Student: The target is a HEPN domain-containing protein from a Candidatus Woesearchaeota archaeon.

Target sequence: MNWDELLNKGIVRKTFPDKLLADSLIQESAKKLRTIRKIAIDSDSAGMIIVELYEALREICEAIAINKGFKIYTHEAITCFIKEILGEDLISAKFDRYRKIRNGADYYGESPEIGETQKASLEIPRLINDLEKYLR

Starting nanobody sequence, numbered sequentially: EVQLQESGGGLVQAGGSLRLSCAASGRTFGSYIMGWFRQAPGKEREFVAEILVNIGLTYYADSVKGRFTISRDNAKNTVYLQMNSLKPEDTAVYYCAALDIGAGLIEYWGQGTQVTVSS

Predicted complex (target, then binder):
Amino acid sequence: MNWDELLNKGIVRKTFPDKLLADSLIQESAKKLRTIRKIAIDSDSAGMIIVELYEALREICEAIAINKGFKIYTHEAITCFIKEILGEDLISAKFDRYRKIRNGADYYGESPEIGETQKASLEIPRLINDLEKYLR
Amino acid sequence: EVQLQESGGGLVQAGGSLRLSCAASGRTFGSYIMGWFRQAPGKEREFVAEILVNIGLTYYADSVKGRFTISRDNAKNTVYLQMNSLKPEDTAVYYCAALDIGAGLIEYWGQGTQVTVSS
């Protein structure tokens, strides 16, 4: 589904930019990154950590969207926003991969391998760093 | 590798002000969450304030809100903590910390600077 179809179906809505909400999301993302850094990754924690890493990334993407005057109601539509509005094909593909991994861990009780969470703990903060230019 | 050097600690009377500095050297670019933590004798280290360096967004512990201000001088790679209306309970070793997001959450700590607030 492309961006225009998402708008027509109400999955994304045009709204006034909301800097206070965007700043709150950015602060929540930073808090998650700081907290996750303190937690050792093992078989008990790996699922929780990858979910929180994903949420930190999602919060940055939502903050960018809100600052551009869009409210996005599904995580899948954020993939479209990154690709079609930001023009970031690689980041969009990585976001979508982590969204699917998070869904497996959170909703279906699937445990990610510790190595997958270790990789995410390096890659997701780098994705957030690369997206930071859209928050200025 | 980033190295952090705190300065500006000392002895001050209650109600006074003090400005801490944290100079970062080594790697000089990337996105950082920089901030201050403190540890009073016999207590655990606690969060004081942080700044998202490239965005300028700040966050404070409730106990220091309205009294402390964190800021950055990008040209000097230095973060400041302006501490006003100091209280004896602010007495602690203050540590500068940096979290390098661009390098995948690599954390750096300074050696600490003593702040003592007398009654």
């Amino acid at each position: 589904m492309n961006w225009d179809e998402l708008l027509n179906k109400g999955i994304v809505r045009k709204t006034f930019p909301d800097k206070l909400l965007a700043d709150s999301l950015i602060q929540e993302s930073a808090k998650k990154l700081r907290t996750i850094r303190k937690i050792a990754i093992d078989s008990d924690s790996a699922g929780m950590i990858i979910v929180e890493l994903y949420e930190a990334l999602r919060e940055i993407c939502e903050a960018i969207a809100i600052n551009k005057g869009f409210k996005i109601y599904t995580h899948e539509a954020i993939t479209c926003f990154i690709k079609e509005i930001l023009g970031e094909d690689l980041i969009s593909a990585k976001f979508d991969r982590y969204r699917k991994i998070r869904n497996g861990a959170d909703y279906y009780g699937e445990s990610p391998e510790i190595g997958e969470t270790q990789k995410a703990s390096l890659e997701i903060p780098r994705l957030i760093n690369d997206l930071e230019k859209y928050l200025r | 590798e980033v190295q952090l050097q705190e300065s500006g600690g000392g002895l001050v009377q209650a109600g006074g002000s003090l400005r801490l500095s944290c100079a970062a050297s080594g790697r000089t670019f990337g996105s950082y969450i920089m901030g201050w933590f403190r540890q009073a004798p016999g207590k655990e280290r606690e969060f004081v304030a942080e700044i998202l360096v490239n965005i300028g967004l700040t966050y404070y512990a409730d106990s220091v809100k309205g009294r402390f201000t964190i800021s950055r001088d990008n040209a000097k790679n230095t973060v400041y903590l302006q501490m006003n209306s100091l209280k004896p309970e602010d007495t602690a070793v203050y540590y500068c910390a940096a979290l390098d997001i661009g390098a995948g959450l690599i954390e750096y700590w300074g050696q600490g600077t003593q702040v003592t607030v007398s009654s």

Tutor: Every structure and outcome here comes from computer predictions of the interface, and none is measured.

Student: The first round makes S31Y+I101Y in the binder. What do the old residues touch, and what happens?

Tutor: S31 hydrogen bonds to target N129 and E132, while I101 rests against target L33 and P125. The modelled interface deteriorates sharply, and no reliable pose emerges. The tyrosines may be too bulky, but their effects cannot be separated. The starting design remains the parent, the one that is built on.

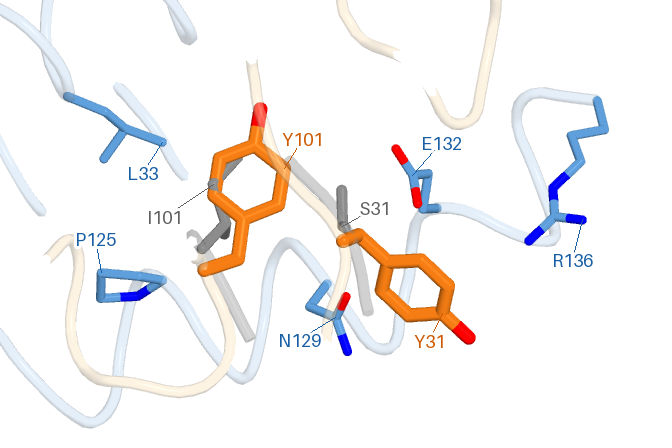
S31Y+I101Y is overlaid on the parent's pose near target L33, P125, N129 and E132, with old side chains gray, new ones orange and target residues blue. The close-ups each come from a single predicted structure, whose polar contacts are dashed; the discussion ignores those that don't recur across predictions.

Student: What about T58K, in the binder's CDR2 loop?

Tutor: T58 hydrogen bonds through its backbone to target Q27. The variant is expected to be a weaker binder and is dropped. Its placement is uncertain, and since lysine has the same backbone groups, that bond alone does not explain the loss.

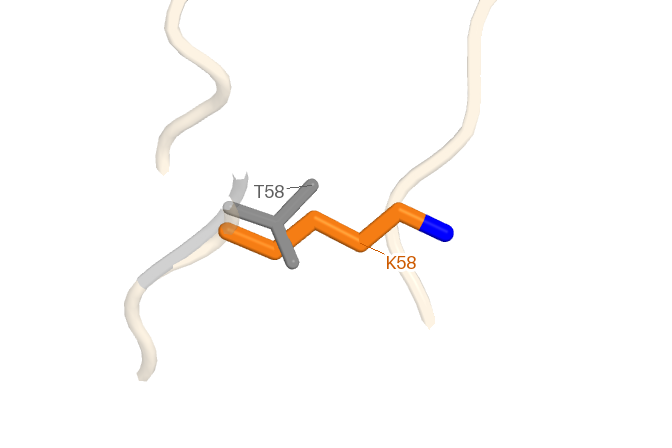
T58K is shown with no target residue near enough to draw.

Student: How does L57N+L105T fare?

Tutor: Binder L57 lies against target D23, I26 and Q27. L105, in CDR3, contacts target L33 and P125, and its backbone hydrogen bonds to target R37. The modelled interface deteriorates greatly, so the parent stays. There is no dependable pose, but replacing both leucines with smaller polar residues plausibly sacrifices hydrophobic packing.

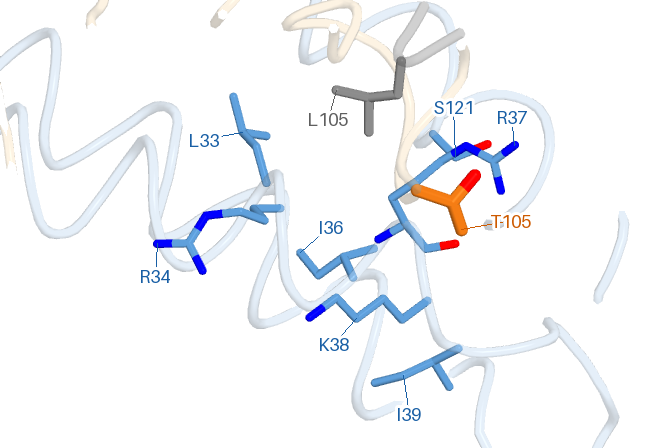
L105T is overlaid on the parent's pose beside target L33, I36 and R37.

Student: And I33V+L99W?

Tutor: I33, in CDR1, touches target A30, and L99, in CDR3, leans on target R37. A much weaker binder is expected, and neither substitution is kept. The variant cannot be placed with confidence. Valine might leave a gap, or tryptophan might crowd its neighbours.

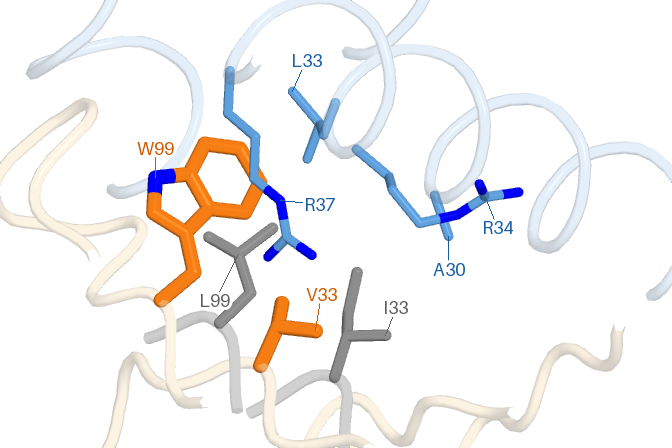
I33V+L99W appears with target A30, L33, R34 and R37.

Student: What happens with A103G, in CDR3?

Tutor: A103 only grazes target R126. The modelled interface deteriorates, and alanine stays. The pose is unreliable, and so faint a contact explains little. Glycine allows more backbone conformations, so it may leave the loop less settled in the shape that fits the target.

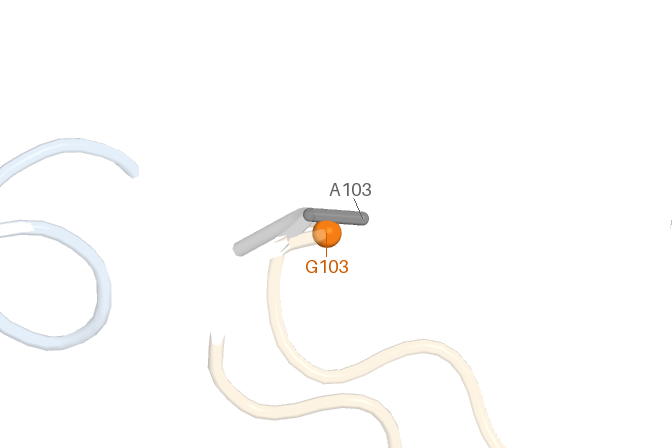
A103G is shown without target residues, as none lies close enough.

Student: What does Y59W do in CDR2?

Tutor: Y59 has no consistent contact with the target. With tryptophan, the modelled interface improves greatly, and this becomes the parent. W59 packs against target Q27 and A30, probably because its larger ring system reaches a helical surface that tyrosine covers poorly. Elsewhere, binder E107 gains a salt bridge to target R34, while binder L52 and L99 lose their respective contacts with target A30 and R37.

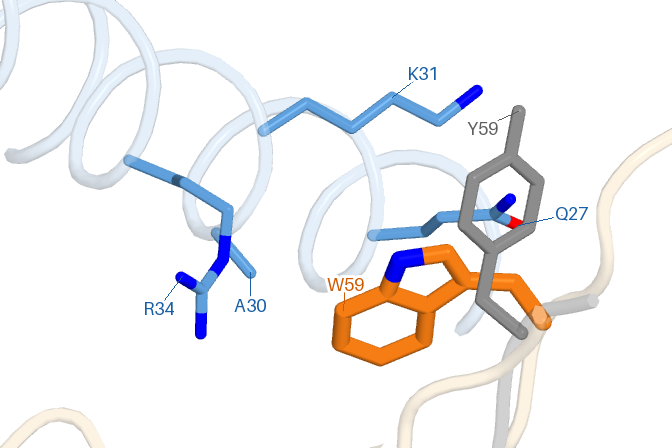
Y59W is shown beside target Q27, A30, K31 and R34.

Student: How does G30L+L57Y compare with that parent?

Tutor: G30, in CDR1, brushes target N129, and binder L57 now sits against target D23 and I26. The pair is expected to give a weaker binder and is set aside. L30 still only brushes N129. Y57 keeps the leucine's contacts, adds packing against target Q27, and hydrogen bonds to Q27 and the backbone of D23. Binder I101 gains a backbone hydrogen bond with target R126 and a contact with N129, but leaves target L33, and binder S31 loses its hydrogen bonds. The gains may come at the price of a poorer fit elsewhere, though either substitution could be responsible.

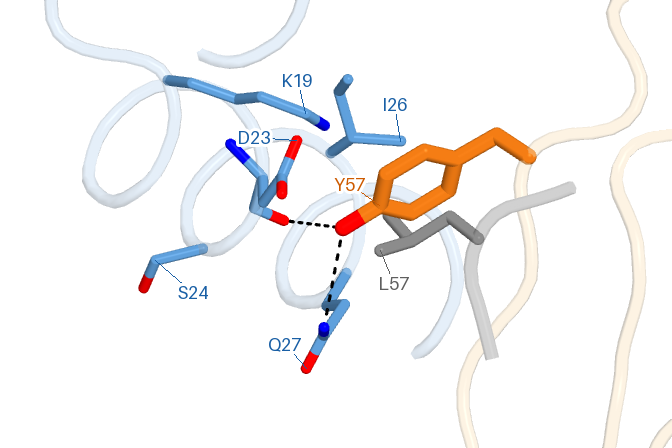
L57Y appears with target K19, D23, S24, I26 and Q27.

Student: What comes of N54Y+L99Y?

Tutor: N54, in CDR2, rests against target E132 and hydrogen bonds to it. In this parent, binder L99 touches target R34. The modelled interface deteriorates severely, leaving the parent unchanged. No trustworthy pose is available, so it is only a guess that the rings lack room or that the bond to E132 is lost.

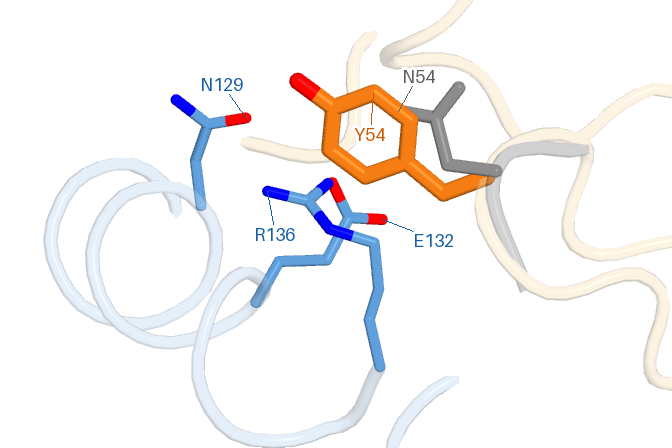
N54Y is laid onto the parent's pose near target N129, E132 and R136.

Student: The next round is E50I+G102S. What do those positions do?

Tutor: E50, in CDR2, forms a salt bridge with target R34, and G102, in CDR3, lightly touches target R126 and N129. This variant is expected to be a far weaker binder and is discarded. Its position on the target is unclear. Isoleucine cannot pair with arginine's positive charge, which makes E50I the natural suspect, but this round does not isolate it.

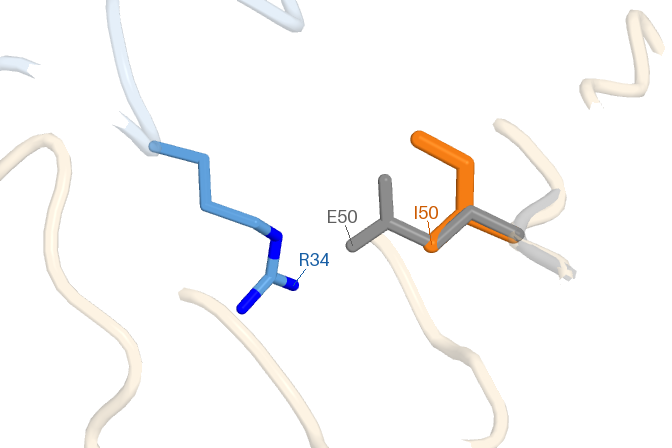
E50I is superimposed on the parent's pose next to target R34.

Student: What about I106K, in CDR3?

Tutor: I106 makes no lasting contact with the target. The modelled interface deteriorates greatly, so the parent is retained. K106 finds no regular partner either, and the binder shifts on the target. Direct contacts do not explain this result.

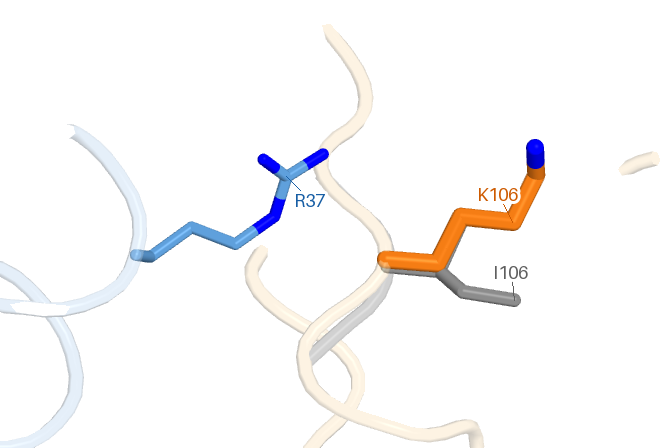
I106K is shown near target R37.

Student: And its neighbour, with L105I?

Tutor: L105 lies against target L33 and P125, with its backbone bonded to target R37. A much weaker binder is expected, and leucine stays. The variant has no reliable pose. Isoleucine matches leucine in size and is similarly hydrophobic, but it branches closer to the backbone, which suggests that shape matters at this site.

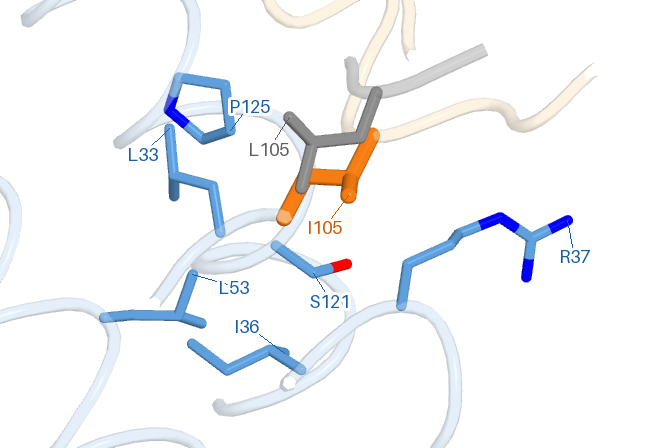
L105I appears among target L33, I36, R37, L53, S121 and P125.

Student: How does L99M+G104V turn out?

Tutor: Both are in CDR3, where L99 leans on target R34 and G104 skims target S121, L122 and P125. The modelled interface deteriorates sharply, and both substitutions are dropped. The new contacts cannot be read with confidence. Valine may not fit where glycine passes the helix, or may resist the loop's turn, although methionine could also contribute.

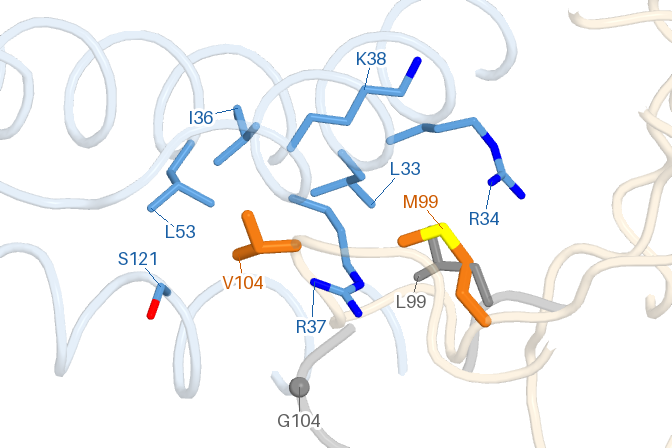
L99M+G104V is overlaid on the parent's pose near target L33, R34, R37 and S121.

Student: What does L105T do by itself?

Tutor: It replaces the leucine that touches target L33 and P125 and bonds through its backbone to R37. The result is expected to be a far weaker binder, so the parent stands. Again the placement is uncertain. Threonine is smaller and more polar, and it shares isoleucine's early branch, so both results fit a need for leucine's shape and reach.

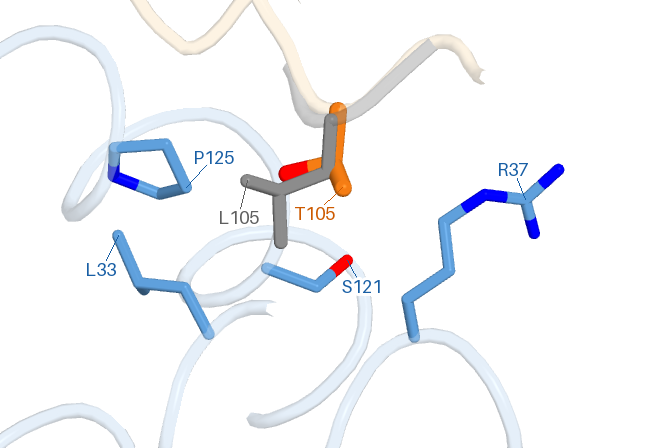
L105T is laid onto the parent's pose with target L33, R37, S121 and P125.

Student: Back in CDR2, what about L57K?

Tutor: L57 covers target D23 and I26. With lysine, the modelled interface deteriorates greatly, and the substitution is not kept. K57 still touches D23 and forms a salt bridge with it, but no longer contacts I26. Binder L99 moves from target R34 to R37, and binder E107 loses its salt bridge to R34. The new charge pair apparently cannot make up for the hydrophobic packing and other contacts given up.

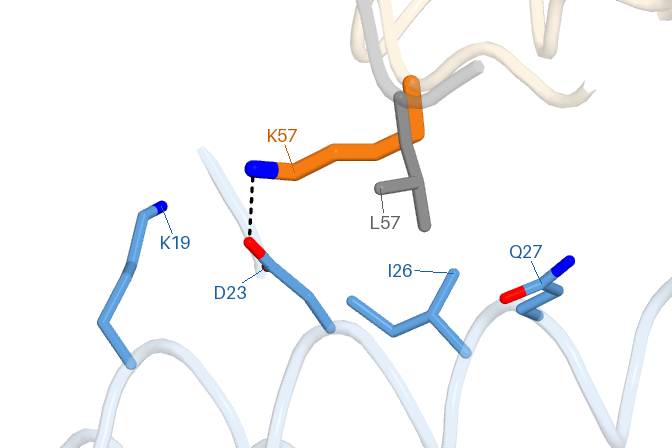
L57K is shown beside target K19, D23, I26 and Q27.

Student: And G30A+L105I?

Tutor: Binder G30 grazes target N129, while binder L105 meets target L33, P125 and, through its backbone, R37. The expectation is a much weaker binder, and the parent carries on. There is no dependable pose. L105I alone causes a large loss, so it could account for this one, and alanine at position 30 does not rescue it.

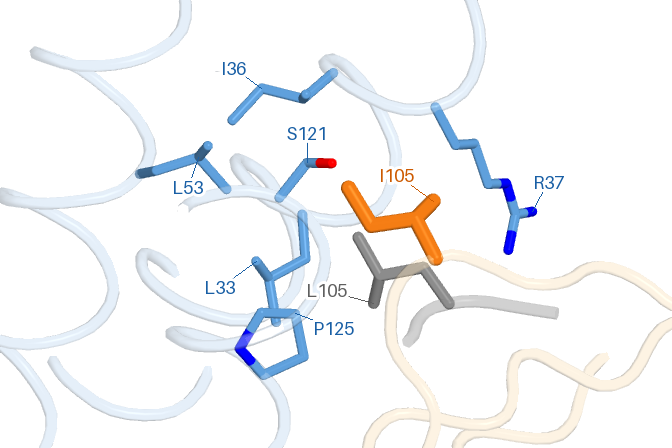
L105I is drawn with target L33, I36, R37, L53, S121 and P125.

Student: What happens with G102S+E107D, both in CDR3?

Tutor: G102 lightly touches target R126 and N129. E107 forms salt bridges with target R34 and R37 and also rests against R37. The modelled interface improves, and the pair joins Y59W in the new parent. S102 has the same faint contacts as glycine, while D107 stays against R37 without either salt bridge. Elsewhere, binder Y32 gains packing with target E132, L99 with target L33, and I101 with target I128. Binder S31 loses its hydrogen bonds, and N54 its packing against E132. The loop may be settling into a better hydrophobic fit, but neither substitution can take the credit alone. Since S102 is tolerated here, E50I looks more likely to explain the earlier loss with E50I+G102S.

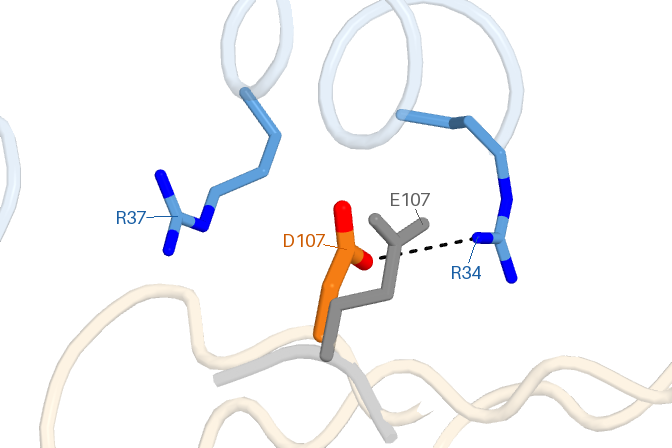
E107D appears with target R34 and R37.

Student: How does S31I+I106K fare on this parent?

Tutor: Binder S31 now has no consistent target contact, and binder I106 just brushes target R37. The variant is expected to be a stronger binder and becomes the parent. Neither I31 nor K106 holds a contact with the target, so the contacts leave the gain unexplained. I106K alone is very damaging in the earlier parent, which suggests that its effect depends on its company, whether I31 or the altered CDR3.

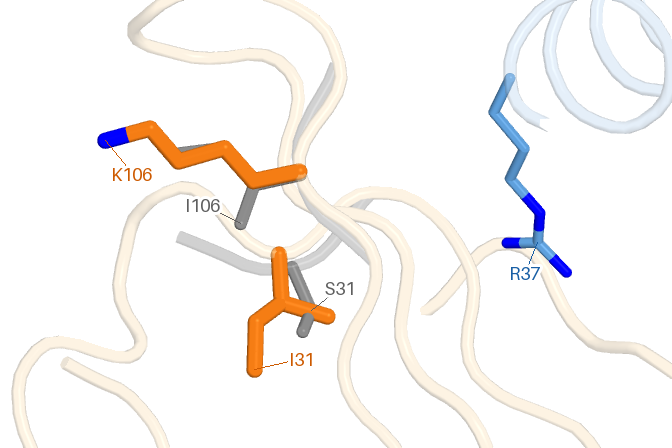
S31I+I106K is shown with target R37.

Student: What about N54E+D107W?

Tutor: Binder N54 touches target E132 and hydrogen bonds to it. Binder D107 lies against target R37 and, in this parent, forms a salt bridge with it. The modelled interface deteriorates severely, and the pair is rejected. The binder adopts a different pose, with E54 against target R37 and K38, and W107 against target P125 and N129. In the old pose, glutamate would probably repel E132, and tryptophan could not balance the charge of R37. Either might drive the rearrangement.

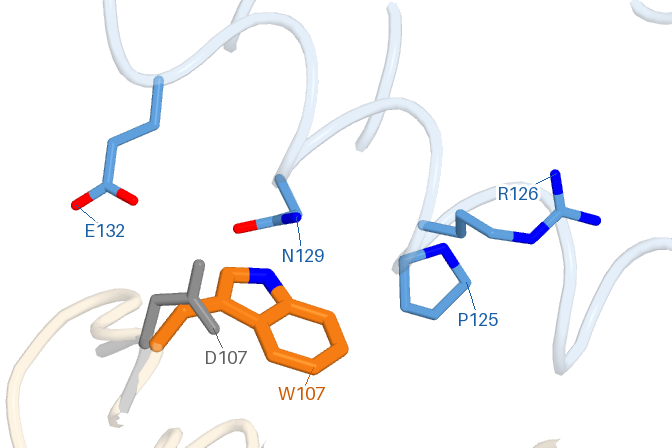
D107W is shown near target P125, R126, N129 and E132, with the parent laid onto the new pose.

Student: Which design is best overall?

Tutor: It carries S31I+Y59W+G102S+I106K+E107D. It is expected to be a much stronger binder than the starting design, and its interface is predicted with confidence.

Final sequence: EVQLQESGGGLVQAGGSLRLSCAASGRTFGIYIMGWFRQAPGKEREFVAEILVNIGLTWYADSVKGRFTISRDNAKNTVYLQMNSLKPEDTAVYYCAALDISAGLKDYWGQGTQVTVSS

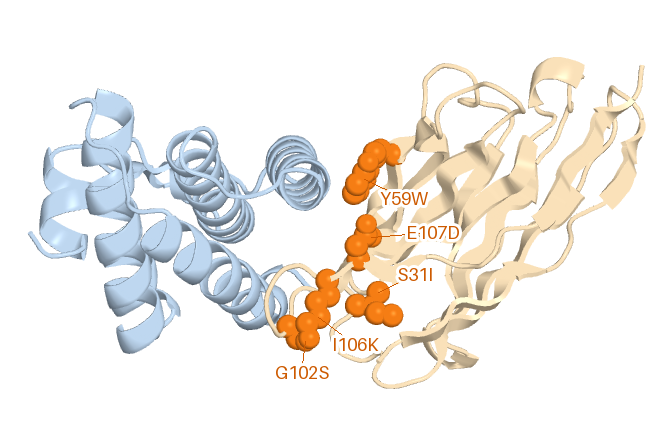
The whole final complex is shown with the target pale blue, the binder pale orange and the side chains that differ from the start as orange spheres.

Student: So what does this target want from a binder?

Tutor: The predictions favor well-fitted hydrophobic side chains along its helices. In CDR2, that means tryptophan at 59 against target Q27 and A30, the only gain traced to a single substitution, and leucine at 57 against target D23 and I26. In CDR3, it means leucine at 105 against target L33, I36, R37 and P125, supported by L99 on target L33 and I101 on target P125, I128 and N129. Binder Y32, I33, I55 and the framework residue F37 add further packing.

Around these, the predictions favor acidic binder residues facing the target's arginines, E50 with R34 and D107 with R37, and a neutral hydrogen bond donor, N54, facing target E132. They disfavor isoleucine or threonine at binder position 105, lysine at 57 or 58, and glycine at 103. Designs with aromatic residues at 54, 99, 101 or 107 also fare poorly, though those substitutions only come in pairs. I31 and K106 are favored together in the final background, with no direct contact to say why.